Scientist: The target is a HEAT repeat domain-containing protein from Pseudomonadota: MSTLGEILDQLHDRAQVYQILAESGDLVLMSRLDQIAVETEADVREIALGAVRAFTASADAEAWVRLIGRIQDSQSPAGACLGEMITWSMKQ

The starting nanobody is: QVQLVESGGGLVQAGGSLRLSCAASGSIGFFNLMGWYRQAPGKQRELVATITESGSTKYADSVKGRFTISRDNAKNTVYLQMNSLKPEDTAVYYCRHVAVTLPGVNTYWGQGTQVTVSS

Numbering runs sequentially along each chain. What is the site like?

Colleague: It is mostly helical, mixing nonpolar residues such as Ile36, Ile47 and Met90 with charged ones such as Glu41, Glu46 and Arg53. The structures and binding effects here all come from computer prediction, not measurement.

Scientist: Does F30I/V98I/T101W, in CDR1 and CDR3, disrupt association?

Colleague: Yes, predicted association weakens. Neither the start nor this mutant settles into a reliable pose, so contacts cannot explain why.

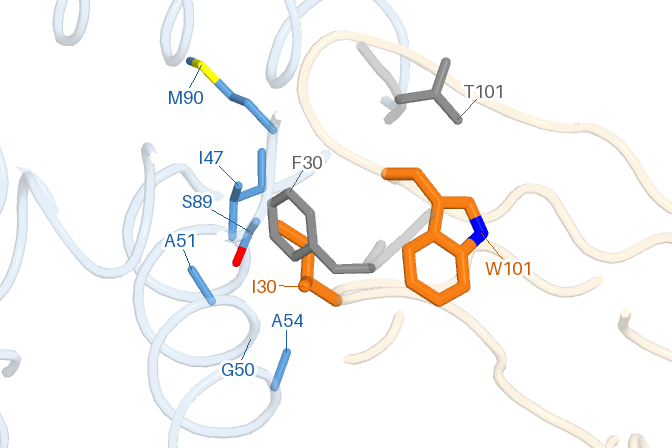
F30I and T101W near target Ile47, Ala51 and Met90, with old side chains gray, new ones orange and target residues blue. The close-ups each come from a single predicted structure, whose polar contacts are dashed; a bond that most other predictions lack is treated as absent in the text.

Scientist: Is S27D/F31W/L33Y, all in CDR1, a gain, a loss or neutral?

Colleague: A predicted loss. It adds a charge and larger aromatics, but its placement stays uncertain, leaving the cause unclear.

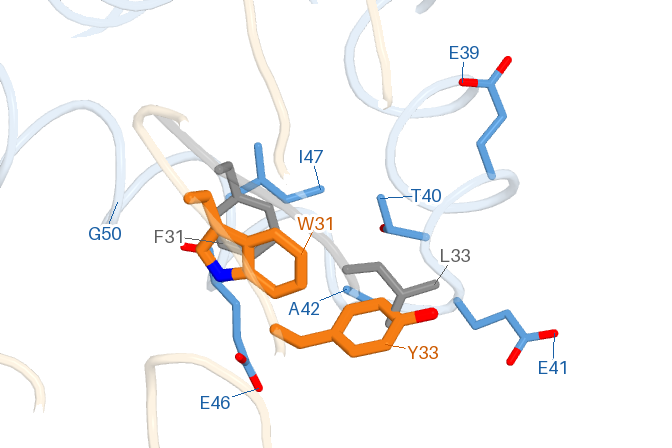
F31W and L33Y near target Glu41, Ala42, Glu46 and Ile47.

Scientist: Is binding enhanced by K58Y in CDR2?

Colleague: No, it is predicted to diminish. Trading a positive charge for a ring still yields no trustworthy interface. The start remains the incumbent.

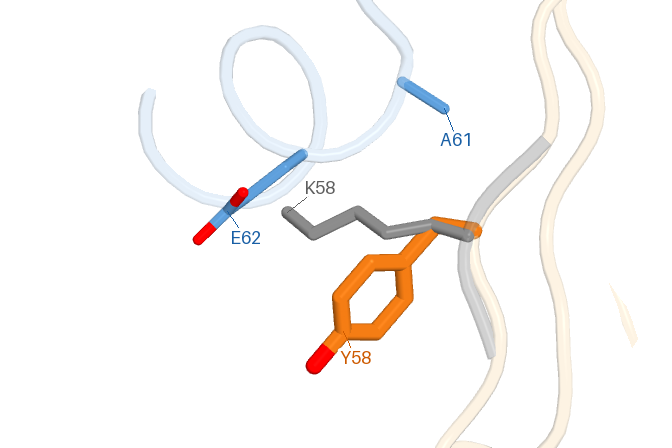
K58Y near target Ala61 and Glu62, with the old binder laid onto the new pose.

Scientist: What's the verdict on V98A/T101S/T107I in CDR3?

Colleague: Favorable: much stronger predicted binding, and a new incumbent. A credible pose appears, with binder Ala98 against target Thr40. Binder Ile107 grazes target Glu39, while Ser101 finds no lasting partner. Shrinking position 98 may let the loop sit closer, though all three changes arrive together.

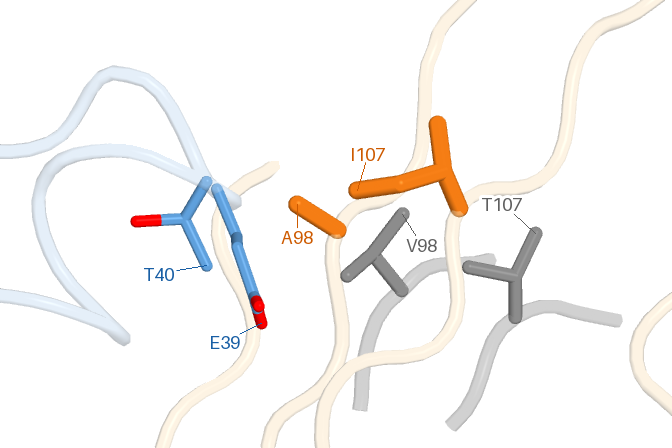
V98A and T107I near target Glu39 and Thr40.

Scientist: Does A98I improve on the incumbent?

Colleague: No, it is a large predicted step backward. Alanine nestles against target Thr40, whereas isoleucine leaves the whole pose uncertain. There is probably too little room for a branched side chain.

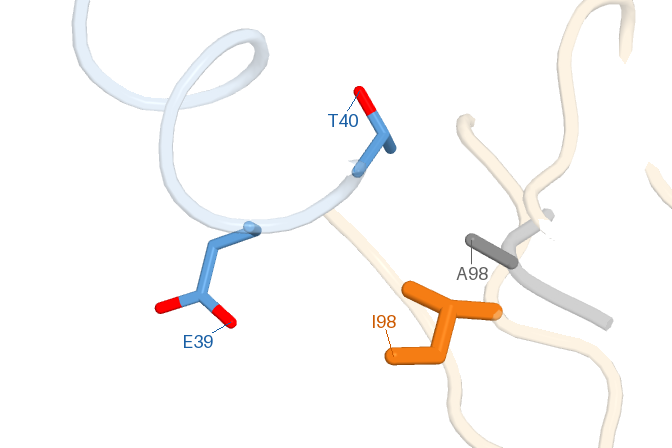
A98I near target Glu39 and Thr40.

Scientist: Does F30W in CDR1 disrupt association?

Colleague: No, predicted association is greatly promoted, making this the incumbent. Phenylalanine already rests on target Ile47, Ala51, Ser89 and Met90. Tryptophan keeps those, reaches Gly50 and Gln92, and hydrogen-bonds to the Ser89 backbone. Its broader ring and NH donor plausibly suit a nonpolar patch with a carbonyl available. Binder Leu102 also gains a backbone-to-backbone hydrogen bond with target Gln92.

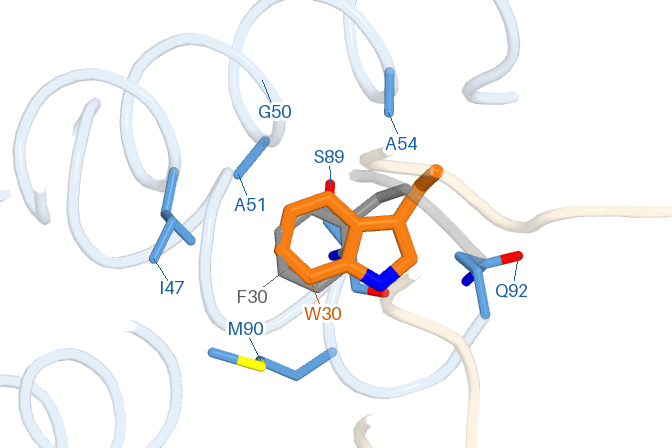
F30W near target Ile47, Gly50, Ala51, Ser89 and Met90.

Scientist: How would you label E53D/A98L/L102W, in CDR2 and CDR3?

Colleague: A large predicted loss. Binder Asp53 gains a salt bridge to target Arg53 but sits near the similarly charged Glu46. Binder Trp102 keeps target Lys91 and the backbone bond to Gln92, but no longer packs against Gln92. Binder Leu98 still meets target Thr40, yet hydrogen bonds vanish from binder Tyr37 to target Glu41 and from binder Arg96 to the Thr40 backbone. Leucine may be wedging that region apart.

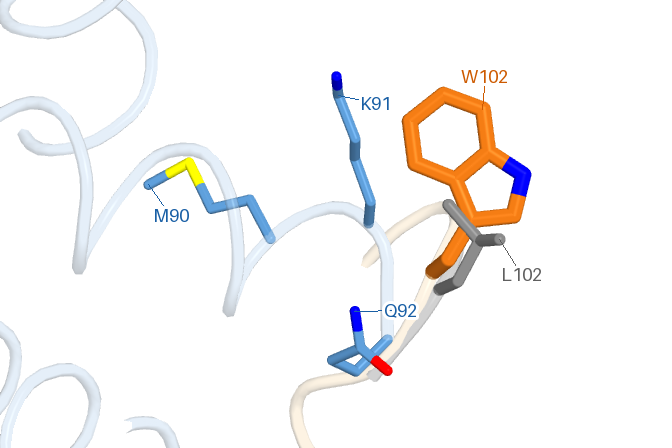
L102W near target Met90, Lys91 and Gln92.

Scientist: Is binding enhanced by W30V/V100M/I107A?

Colleague: No, it is predicted to fall sharply, and the pose becomes unreliable. The incumbent's Val100 lies against target Ile36, and its Ile107 skims Glu39 and Thr40. Valine at binder position 30 can supply neither tryptophan's surface nor its donor, a likely but unisolated cause.

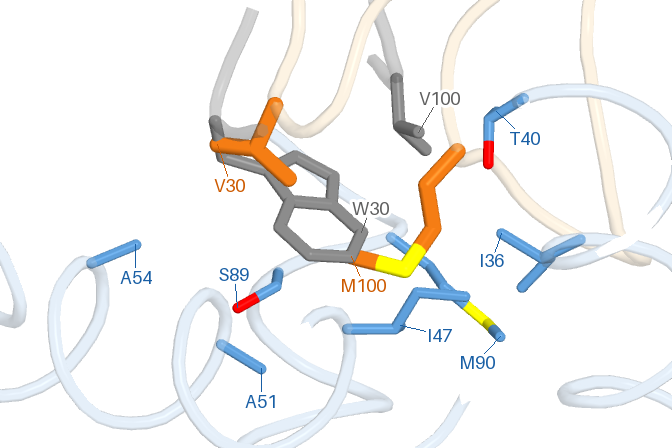
W30V and V100M near target Ile36, Ile47, Ala51 and Met90.

Scientist: What's the verdict on L33R/S101D/V105A?

Colleague: Unfavorable: far weaker predicted binding, with no dependable pose. In the incumbent, Leu33 covers target Ala42, Val105 covers Ile36, Glu39 and Thr40, and Ser101 only brushes Gln92. Disturbing two nonpolar contacts could explain it.

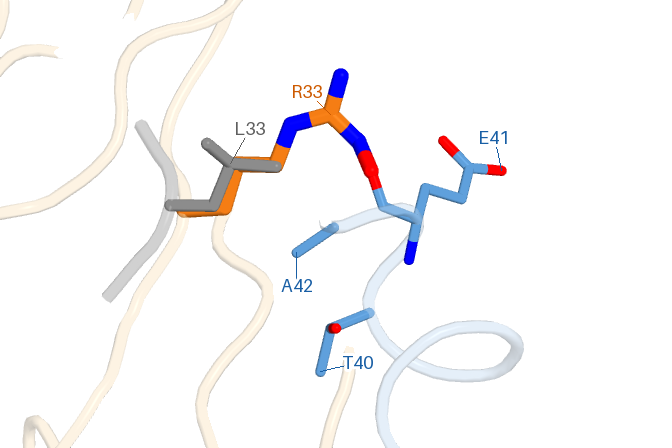
L33R near target Thr40, Glu41 and Ala42.

Scientist: Is W30F/T52S/I107V an improvement?

Colleague: No, a big step backward in the prediction. Binder Phe30 keeps most of the patch but loses target Gln92 and the Ser89 hydrogen bond. In CDR2, Ser52 hardly reaches target Glu46, where threonine's methyl offers more surface, and binder Val107 loses touch with the target. Binder Leu102 picks up target Met90, but Leu33 lets go of Ala42, and Arg96 and Ala98 of Thr40.

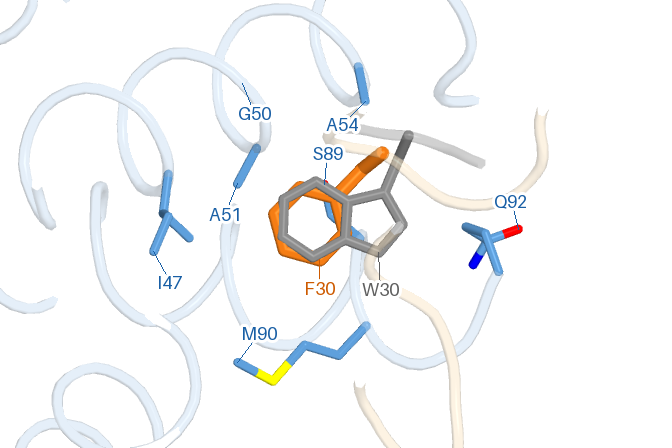
W30F near target Ile47, Ser89, Met90 and Gln92.

Scientist: Does I28S/E53D/P103L, one change per CDR, disrupt association?

Colleague: No, predicted association is promoted, and this becomes the incumbent. None of these positions holds a persistent contact before or after, and binder Trp30 even loses target Gln92. The contacts don't explain the gain.

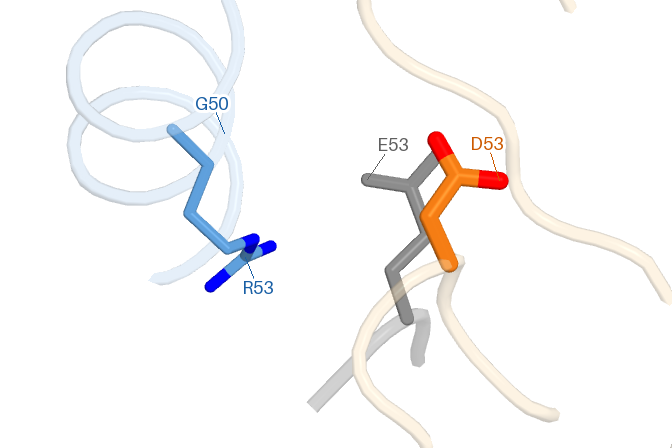
E53D near target Gly50 and Arg53.

Scientist: Gain, loss or neutral for S101D?

Colleague: Neutral, as predicted binding hardly moves, so the incumbent stays. Serine and aspartate both just skim target Met90 and Gln92, suggesting that this peripheral spot tolerates a negative charge.

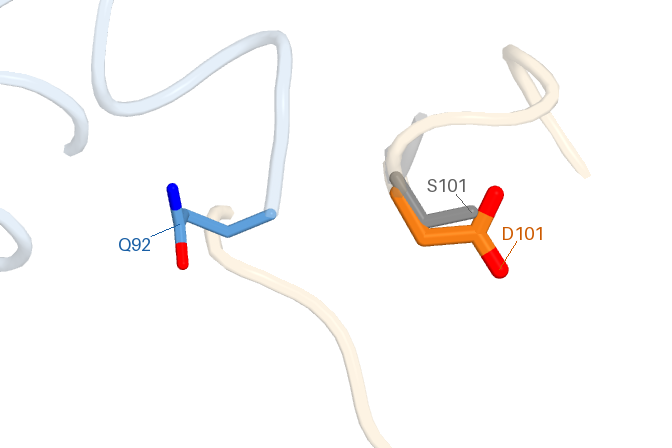
S101D near target Gln92.

Scientist: Is binding enhanced by L33R alone?

Colleague: No, the prediction has it greatly diminished. Arginine keeps leucine's contact with target Ala42, adds Glu41, and hydrogen-bonds to the Thr40 and Glu41 backbone. Perhaps confining a long, charged side chain costs more than those bonds repay. This change could be enough to account for the earlier L33R/S101D/V105A result.

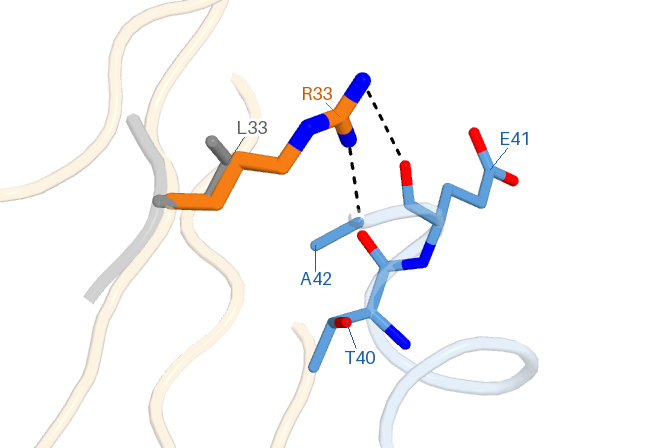
L33R near target Thr40, Glu41 and Ala42.

Scientist: What's the verdict on A98Q?

Colleague: Unfavorable: weaker predicted binding. Glutamine still meets target Thr40, and binder Thr52 and Ser54 gain hydrogen bonds to target Glu46. However, binder Tyr37 loses its bond to target Glu41, Leu33 leaves Ala42, and Trp30 trades Gly50 for Ile36. Extra bulk at 98 seems to shift the binder, consistent with the isoleucine and leucine mutants.

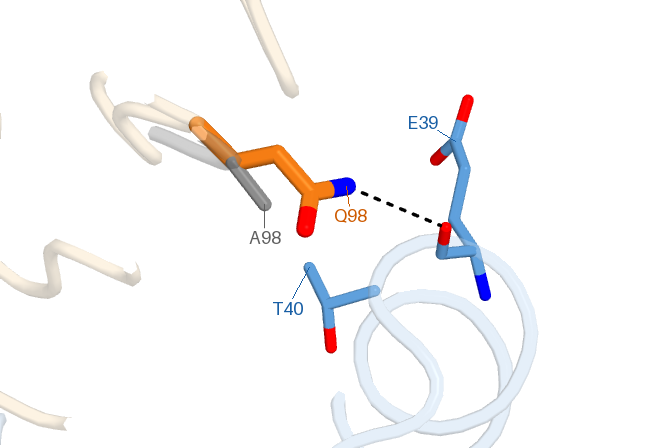
A98Q near target Glu39 and Thr40.

Scientist: Does L33R/S56R/R96Y improve on the incumbent?

Colleague: No, it is predicted to be far behind. In CDR3, Arg96 hydrogen-bonds to the target's Thr40 backbone and forms a salt bridge with Glu41, whereas tyrosine only grazes Glu39 and Thr40. Binder Arg33 takes over both interactions but leaves target Ala42. In CDR2, Arg56 gives up serine's hydrogen bond to target Glu46 and approaches Arg14 and Arg45, which probably repel it. L33R is unfavorable alone, so the other changes' share is unclear.

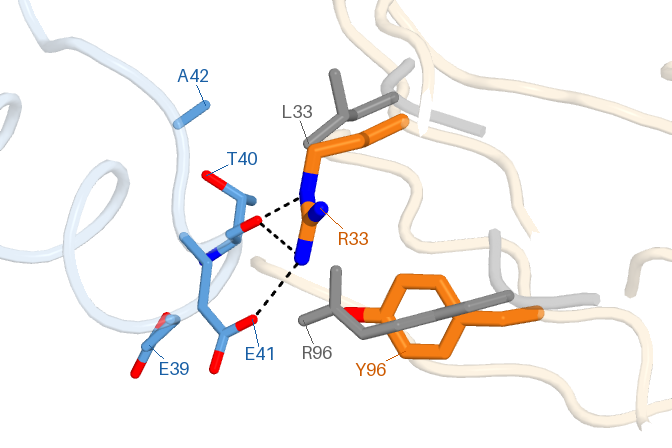
L33R and R96Y near target Thr40, Glu41 and Ala42.

Scientist: Does W30F/R96K/S101R disrupt association?

Colleague: Yes, severely, according to the prediction. Binder Phe30 keeps the nonpolar contacts but cannot hydrogen-bond to target Ser89. Binder Lys96 preserves the salt bridge to target Glu41 yet loses the Thr40 backbone bond, perhaps because it lacks arginine's broad spread of donors. Binder Arg101 only brushes target Met90.

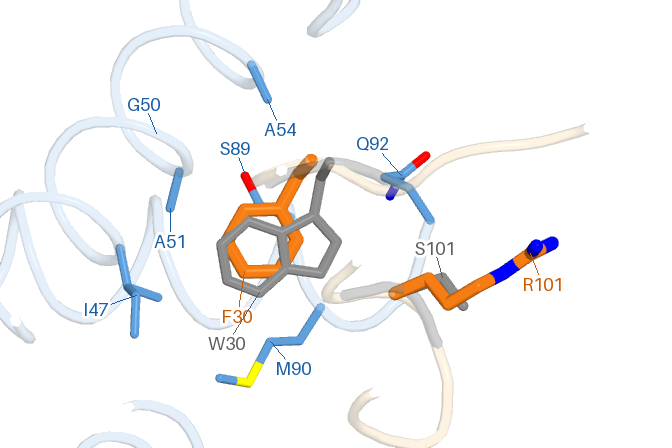
W30F and S101R near target Ile47, Ser89, Met90 and Gln92.

Scientist: Which design comes out best overall?

Colleague: The one carrying I28S/F30W/E53D/V98A/T101S/P103L/T107I, with a confident modelled interface and far better predicted binding than the start: QVQLVESGGGLVQAGGSLRLSCAASGSSGWFNLMGWYRQAPGKQRELVATITDSGSTKYADSVKGRFTISRDNAKNTVYLQMNSLKPEDTAVYYCRHAAVSLLGVNIYWGQGTQVTVSS

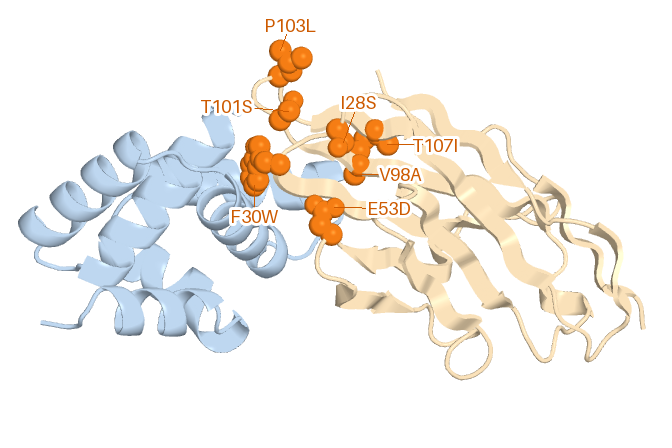
The final complex, with target pale blue, binder pale orange and side chains that differ from the start as orange spheres.

Scientist: What does this target want from a binder?

Colleague: The predictions favor tryptophan at binder position 30, covering target Ile47, Gly50, Ala51 and Met90 while donating a hydrogen bond to the Ser89 backbone. They favor tiny alanine at 98 against target Thr40, and leucine over arginine at 33 against Ala42. Single changes support those three choices.

The rest is inferred from the modelled interface and combined changes. Binder Arg96 and Tyr37 provide polar partners for target Glu41, with Arg96 also holding the Thr40 backbone. Small hydroxyl-bearing binder residues line the charged region: Thr52 and Ser56 at target Glu46, and Ser54 at Arg53. Nonpolar side chains complete the interface, with binder Phe31 on target Ala42, Glu46 and Ile47, Val100 and Val105 on Ile36, and Leu102 on Lys91 and Gln92.

The predictions argue against bulk at 98, anything smaller than tryptophan at 30, and arginine at 33 despite its extra hydrogen bonds. More tentatively, they disfavor replacing Arg96 or putting positive charge at 56, near the target's own arginines.